Researcher: The target is a ribbon-helix-helix domain-containing protein from Gammaproteobacteria.

Target sequence: MKKTFKTRNAELAGIGRTSFRLEDTTWTALDMLAAKRGIRWQNWASEVLATQPDAPNRTALIRAALADELMAEQIHTIAESGSVEADSHHEIIGNGYWRLNDEQLQSELDGATIVTRDSSFAAFTLLTGYKDKSYGGSPFVIIQNELRGQLHLMIAPDVD

Starting minibinder: SEKDNQFMLLMAVVLRFFNKSLATDDKKAQDSKFDAIELLLKLQLKIANDNTIDAFEFQLESIKDVAEDDGTENAKRYVKLADKWLKKVEEKR

Here is the predicted structure of the unmutated complex.
């Protein structure tokens, strides 16, 4: 099902005249976010772009920030739930998904190379990287909970 | 259900990584996010059910449409990735 894209032009504080090409549904979500906050979408966009003024793809940055705003609360539910009993490497949704305490997280990080670190949610940091070797091992994702005493999530390939 | 909530979390993370991958020209970051996204898609398909499979298809179509519109070399691999996983969605149905 092909989506319809629309372009809006705007004069943005600190940036100047620019344009954004987004899907109609993305524009609707952005307008609703702005209206809920009592501001214009141009003001919100200026704030987002000010965090990375040299970003090579401004439209993608806007999409990422909108995704963060609209979905941030769902990340908390999974990271904070579940048992902290021994063997929290559990199979709730099958192999490849683990809940980690701080000590287990540090142990996993000691054997891995972090490539990207995105701290765009309150209290969460998203990590990507590779295990086993400095760069050529298995990929992983970590959702690191910055609140003390809370569980972290790791997604990695299944093991036996 | 818990699986449906986990599916929705994975969808959020995939979309965030996809857009962050398009928002940078750092090739190592792009490659790491691409590998991470495929790992997440594999898990999404594994836990998908009648309640979530249509949302998974919509997610993949959206990624494809955005990547086609973007047109960069980094974006082109996401078009291929989306097509690969759309085929797997049809096979699961």
């Amino acid at each position: 099902m092909k989506k319809t894209f629309k372009t809006r032009n705007a004069e943005l504080a600190g940036i100047g005249r620019t344009s954004f090409r987004l899907e109609d549904t993305t524009w609707t979500a952005l307008d609703m976010l702005a209206a809920k906050r009592g501001i214009r979408w141009q003001n919100w966009a200026s704030e987002v772009l000010a965090t990375q003024p040299d970003a090579p793809n401004r439209t993608a940055l806007i999409r990422a920030a909108l995704a963060d705003e609209l979905m941030a609360e769902q990340i908390h539910t999974i990271a904070e739930s579940g048992s902290v009993e021994a063997d929290s490497h559990h199979e709730i949704i099958g192999n490849g998904y683990w809940r980690l305490n701080d000590e287990q997280l540090q142990s996993e990080l000691d054997g891995a190379t972090i490539v990207t670190r995105d701290s765009s949610f309150a209290a969460f940091t998203l990590l990507t990287g590779y295990k086993d070797k400095s760069y050529g091992g298995s990929p992983f994702v970590i959702i690191q909970n910055e609140l003390r005493g809370q569980l972290h999530l790791m997604i990695a390939p299944d093991v036996d | 259900s818990e699986k449906d909530n986990q599916f929705m979390l994975l969808m959020a993370v995939v979309l965030r990584f996809f857009n962050k991958s398009l928002a940078t020209d750092d090739k190592k970051a792009q490659d790491s996010k691409f590998d991470a996204i495929e790992l997440l898609l594999k898990l999404q398909l594994k836990i998908a059910n009648d309640n979530t499979i249509d949302a998974f298809e919509f997610q993949l179509e959206s990624i494809k449409d955005v990547a086609e519109d973007d047109g960069t070399e980094n974006a082109k691999r996401y078009v291929k990735l989306a097509d690969k996983w759309l085929k797997k969605v049809e096979e699961k149905r």

Modeller: All structures here are computed, and each mutation's effect is inferred from a predicted interface rather than measured.

Researcher: The first step is N5P/Q6L/A36L. In the binder, N5 grazes target I78, Q6 rests on target I93 and Y97, and A36 lies against target T128. What happens?

Modeller: This variant is expected to be a weaker binder, so the starting design remains the current lead. L6 meets target Y97 and I155 and L36 keeps T128, but binder E2 loses its salt bridge to target R99. Proline may disturb the start of helix 1, though its effect isn't isolated.

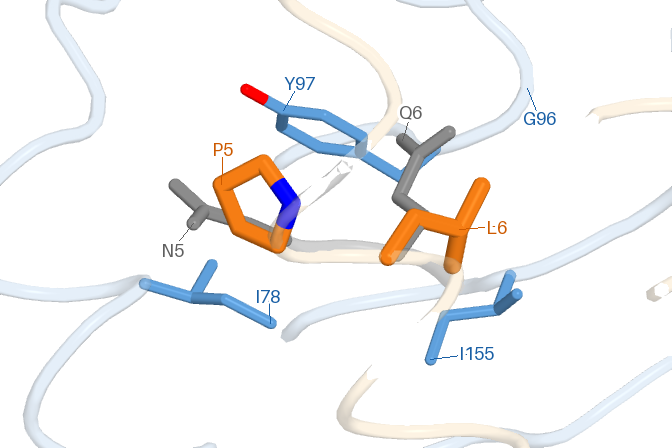
Q6L and N5P near target I78, Y97 and I155, with the old binder overlaid on the new pose, old side chains gray, new ones orange and target residues blue. Throughout, dashed lines are the polar contacts of just the one model drawn; some don't hold up in repeat predictions, and the text doesn't count them.

Researcher: What about Q6L/A12M/N19Y? Besides Q6, that changes helix 1's A12, on target M71, and N19, on target R63 and A64.

Modeller: The set is predicted to be neutral and isn't kept. L6 touches target Y97, while M12 adds target L70 and Y19 adds A67. There seems to be room for larger side chains here, without an evident reward.

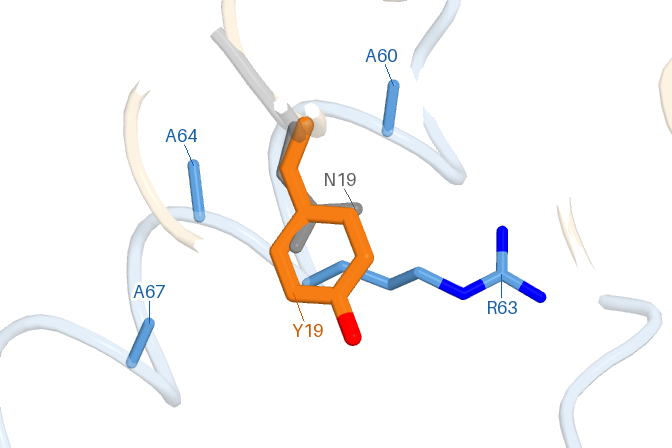
N19Y beside target A60, R63, A64 and A67.

Researcher: Next is K20M/S32A. Binder K20 leans on target A64, and S32, in helix 2, touches target V115 and hydrogen-bonds to T128.

Modeller: The pair is predicted to be advantageous and becomes the current lead. M20 covers target L61 and A64, and A32 sits against V115 and Y130. Binder Q6 also gains hydrogen bonds with target N95 and Y97. Nonpolar side chains plausibly suit these two hydrophobic patches, though I can't divide the credit.

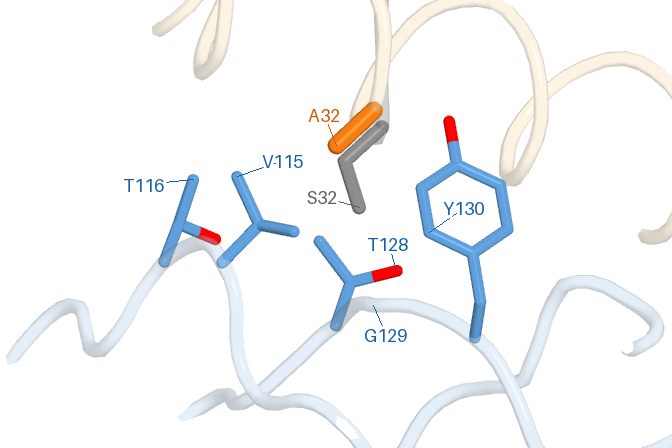
S32A among target V115, T116, T128 and Y130.

Researcher: And R16E/L22G/L39Y? Binder R16 forms a salt bridge with target D68, bonds to the backbone of A64 and S119, and lies along A67, M71 and L126. Binder L22 makes a backbone hydrogen bond to target N57, and L39 contacts target P139, A156 and P157.

Modeller: This is expected to be a much weaker binder, and it is dropped. The pose shifts: E16 lies by target S120, F121 and L126, G22 has no lasting contact, and Y39 bonds to the backbone of target A156. Putting an acid near target D68 and D118 is a likely cause, although glycine could also loosen helix 1.

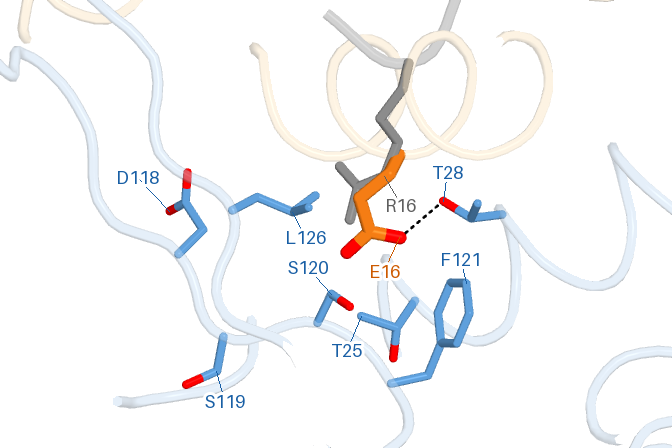
R16E with target D118, S119, S120, F121 and L126.

Researcher: How does K28F/L40W fare in helix 2? K28 only brushes target V115, while L40 nestles against target V141 and I155.

Modeller: It is expected to hurt, so the current lead stands. F28 remains peripheral. W40 adds target I143 and a hydrogen bond to Y97, but binder Q6 loses its bonds to target N95 and Y97. The bulky indole may unsettle the neighbouring contacts.

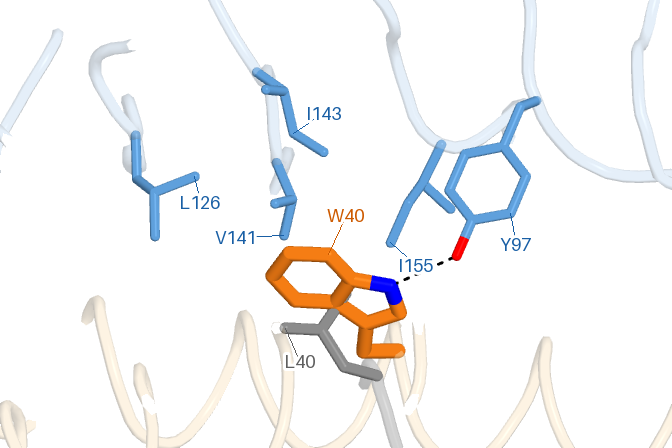
L40W amid target Y97, V141, I143 and I155.

Researcher: Then E2K/D70E. Binder E2 now just skims target S81, I93 and R99, and D70, in helix 3, hydrogen-bonds to target N57.

Modeller: Both together are predicted to be tolerated, without displacing the current lead. K2 bonds to the backbone of target I93, and E70 keeps the N57 bond. The binder's tip seems indifferent to charge, and either acid can reach N57.

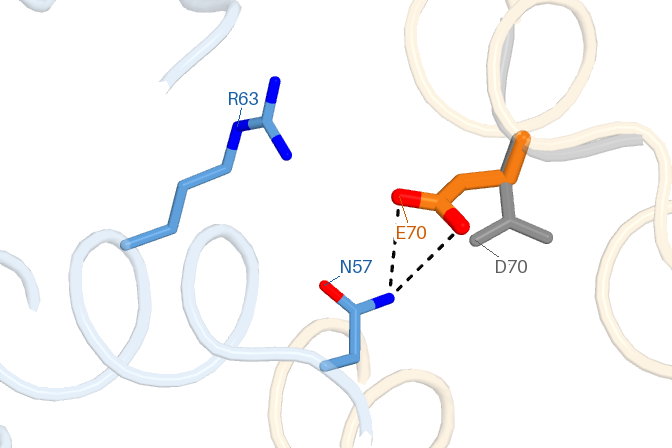
D70E near target N57 and R63.

Researcher: What of F17H/F58M? Helix 1's F17 lies on target strand residues L126, T128 and V141, and helix 3's F58 touches target K3.

Modeller: The predicted effect is neutral, and neither is retained. H17 still meets target L126 and V141 and now hydrogen-bonds to T128, while M58 has no persistent partner. A polar bond may make up for a less hydrophobic ring at 17.

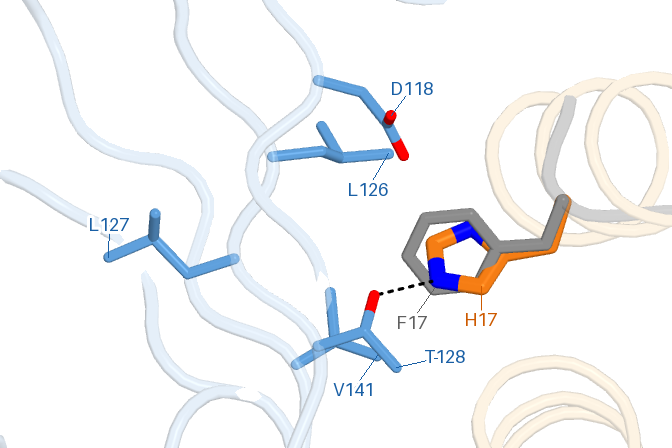
F17H facing target L126, T128 and V141.

Researcher: Consider N19D/L22M. Binder N19 rests against target A60, R63 and A64, and L22 has its backbone bond to target N57.

Modeller: Binding is expected to stay about the same, and the current lead holds. Neither new residue keeps a stable contact, even with target R63 near the aspartate. That suggests these contacts at the end of helix 1 contribute little.

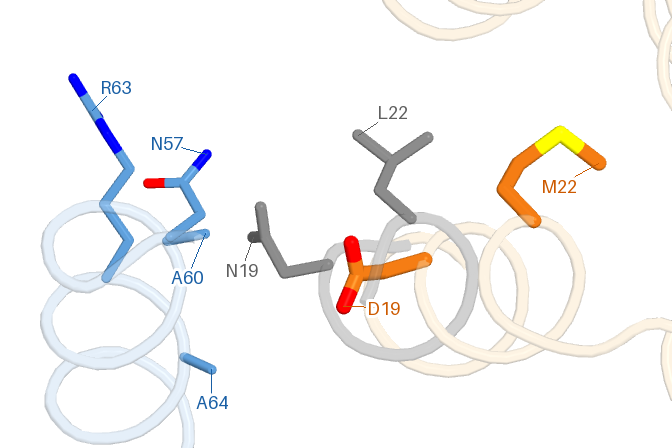
N19D and L22M near target N57, A60, R63 and A64.

Researcher: Now R16K/A32E. Binder R16 has its network around target D68, and A32 sits on target V115 and Y130.

Modeller: These mutations are predicted to be tolerated but aren't adopted. K16 forms salt bridges with target D68 and D118 and a hydrogen bond to S120, while E32 only grazes T116. Lysine apparently supplies the charge this acidic patch favors, though opposing effects could be cancelling.

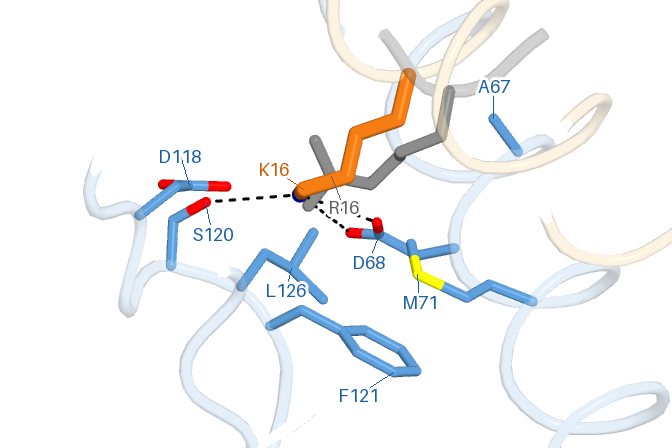
R16K among target D68, M71, D118, S120 and L126.

Researcher: What does E2H/D65Q do? Binder E2 is marginal, and D65, in helix 3, only brushes target K2, K3 and F5.

Modeller: It is expected to make no real difference, so nothing carries forward. H2 has no settled contact, and Q65 rests on target F5. Removing these two peripheral acids seems to cost little.

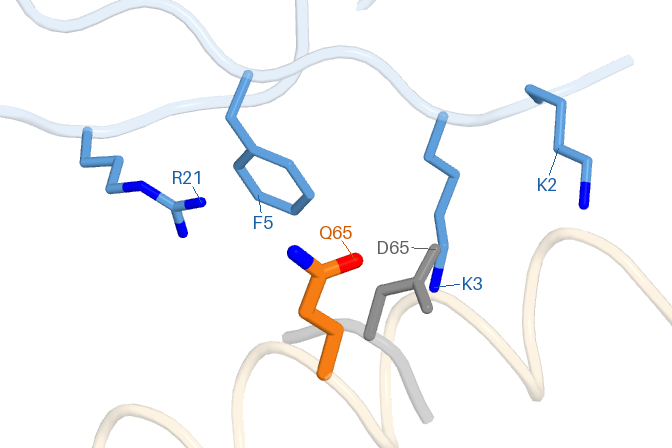
D65Q beside target K2, K3, F5 and R21.

Researcher: And N19Q/K28R/F58I? Binder N19 lies on target A60, R63 and A64, K28 skims target V115, and F58 touches target K3.

Modeller: The combination is predicted to be deleterious and is set aside. Q19 and I58 keep the same partners, and R28 settles onto target V115. Binder L9 loses target I75, and binder D70 loses N57, but the contacts don't reveal which mutation is responsible.

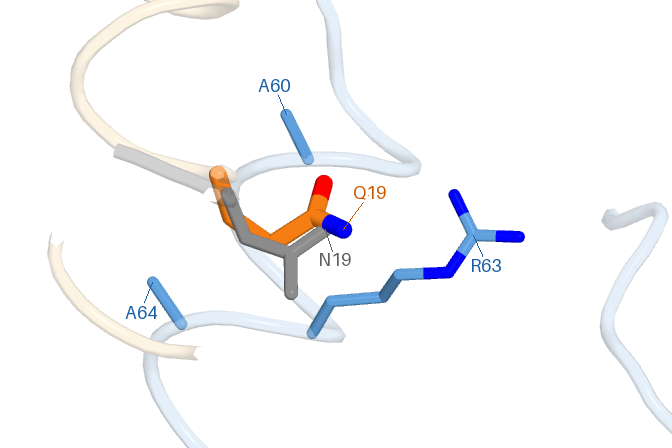
N19Q against target A60, R63 and A64.

Researcher: Take F17Y/N19V/F58Y. Binder F17 covers target L126, T128 and V141, N19 adjoins target A60, R63 and A64, and F58 meets target K3.

Modeller: This trio is predicted to be neutral, leaving the current lead in place. Y17 preserves its partners, V19 keeps target A60 and R63, and Y58 gains hydrogen bonds with target K3 and T25. Losses elsewhere, including binder M20's contact with target A64, may offset those gains.

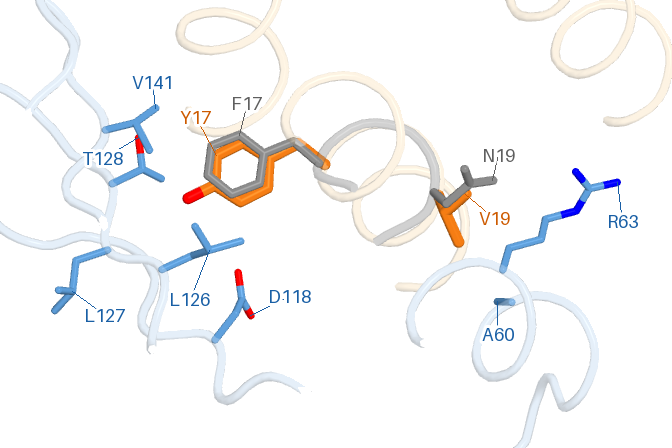
F17Y and N19V with target A60, R63, L126, T128 and V141.

Researcher: What about R16K/F17Q/D65L? Binder R16 pairs with target D68, F17 lies over target L126, T128 and V141, and D65 hardly reaches target K2, K3 and F5.

Modeller: This variant is expected to be a stronger binder, and it becomes the current lead. K16 keeps the salt bridge to target D68 and the bond to S119's backbone. Q17 touches target L126 and hydrogen-bonds to T128, and L65 lies against target K3 and F5. Leucine plausibly suits that aromatic ring, and glutamine the threonine hydroxyl. However, K16 and a T128 bond each appeared in neutral steps, and no mutation is isolated.

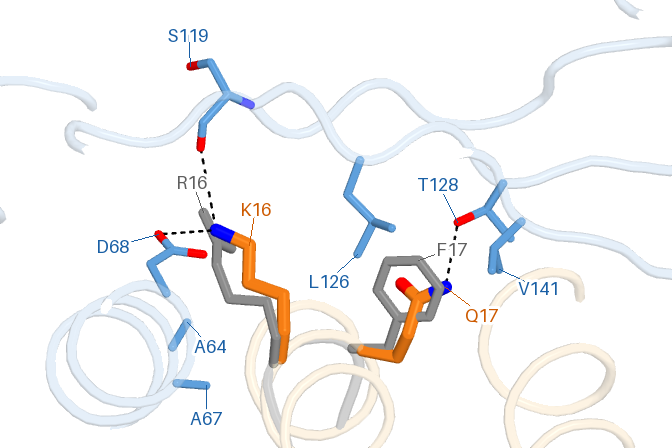
R16K and F17Q with target A64, D68, S119, L126 and T128.

Researcher: Next, V13D/D25E. Helix 1's V13 contacts target M71 and L126, and the binder's loop residue D25 grazes target P56.

Modeller: The pair is predicted to be tolerated, though it isn't taken forward. D13 keeps target M71 but loses L126, and E25 stays marginal. An acid among hydrophobic residues would usually be costly, and the contacts don't explain this tolerance.

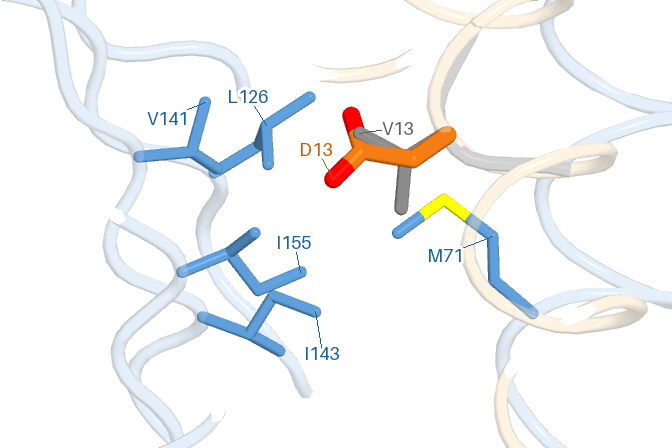
V13D near target M71, L126, V141 and I143.

Researcher: How about Q6L/K33N? Binder Q6 hydrogen-bonds to target N95 and, through backbone, Y97. In helix 2, K33 bonds to target T116 and forms a salt bridge with D118.

Modeller: That is expected to hurt, and the current lead stays. L6 merely rests on target Y97, and N33 only skims T116 and T128. Losing both polar anchors is the likely reason. Q6L appeared in a neutral step earlier, but on a design whose Q6 lacked these bonds.

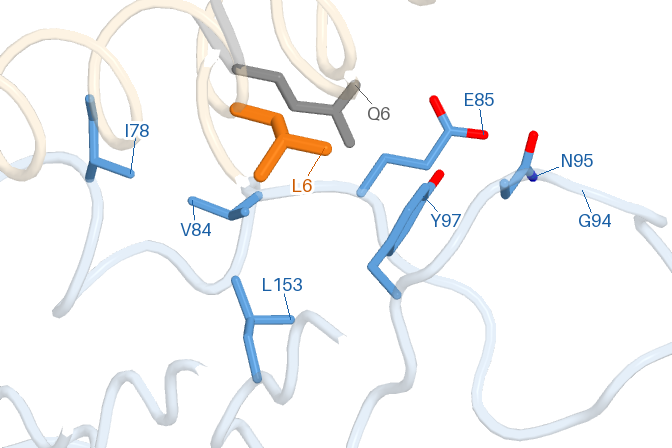
Q6L near target I78, G94, N95 and Y97.

Researcher: And V13I/M20R? Binder V13 touches target M71 and L126, while M20 spans target L61, A64 and D118.

Modeller: These are predicted to be damaging and are discarded. I13 adds target I143, and R20 gains a salt bridge with D118 but gives up L61. The charge may be a poor trade for that hydrophobic contact, consistent with methionine's earlier replacement of lysine, although crowding by I13 is also possible.

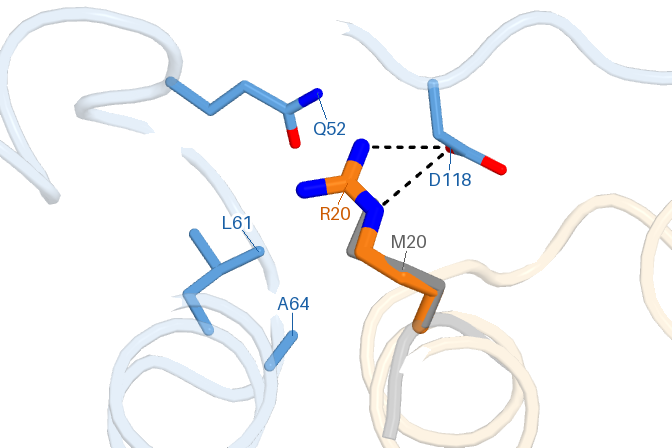
M20R beside target L61, A64 and D118.

Researcher: What happens with D31W/D70T? Helix 2's D31 brushes target Y130, and binder D70 hydrogen-bonds to target N57.

Modeller: The change is predicted to be neutral and isn't kept. W31 makes little contact despite its size, and T70 only grazes target N57, which also loses its bond with binder L22. Those N57 bonds appear dispensable.

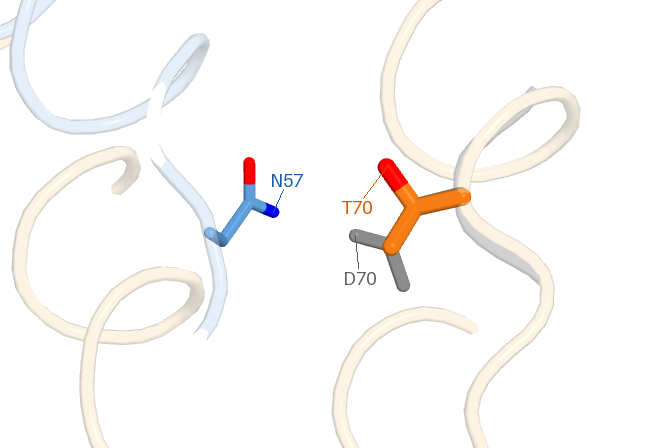
D70T next to target N57.

Researcher: Which design comes out best overall?

Modeller: The one carrying K20M/S32A and R16K/F17Q/D65L, which is expected to be a much stronger binder than the start and has a confidently predicted interface.

Final sequence: SEKDNQFMLLMAVVLKQFNMSLATDDKKAQDAKFDAIELLLKLQLKIANDNTIDAFEFQLESIKLVAEDDGTENAKRYVKLADKWLKKVEEKR

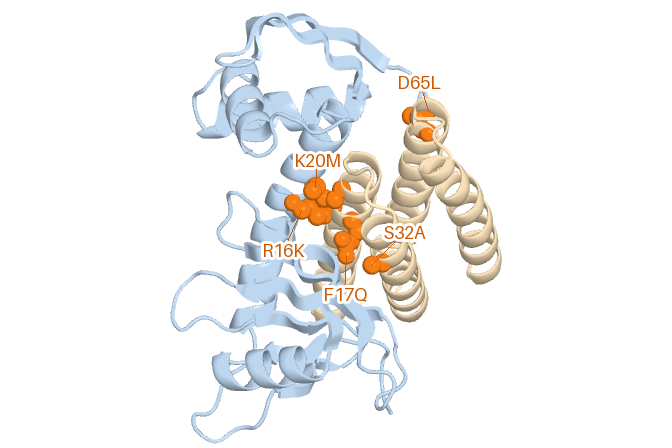
The whole final complex, with the target pale blue, the binder pale orange and side chains that differ from the start as orange spheres.

Researcher: So what does this target want from a binder?

Modeller: The predictions favor hydrophobic packing bordered by well-placed polar groups. In helix 1, binder L9, L10 and A12 cover the surface formed by target M71, I75, Y97 and I155, though the two leucines were never varied. The favored choices are glutamine at 6 for target N95, a positive charge at 16 for D68, and methionine at 20 for L61 and A64. Position 17 accepts an aromatic ring or a hydrogen-bonding partner for target T128.

In helices 2 and 3, the best design has alanine at 32 against target V115 and Y130, lysine at 33 for T116 and D118, leucines at 39 and 40 around P157 and I155, and leucine at 65 on F5. Binder positions 2, 25, 31 and 70 look permissive.

Since mutations always came in groups, the cautions are inferences. The predictions argue against an acid at 16, a positive charge at 20, proline early in helix 1, tryptophan at 40, and removing the polar anchors at 6 and 33 together.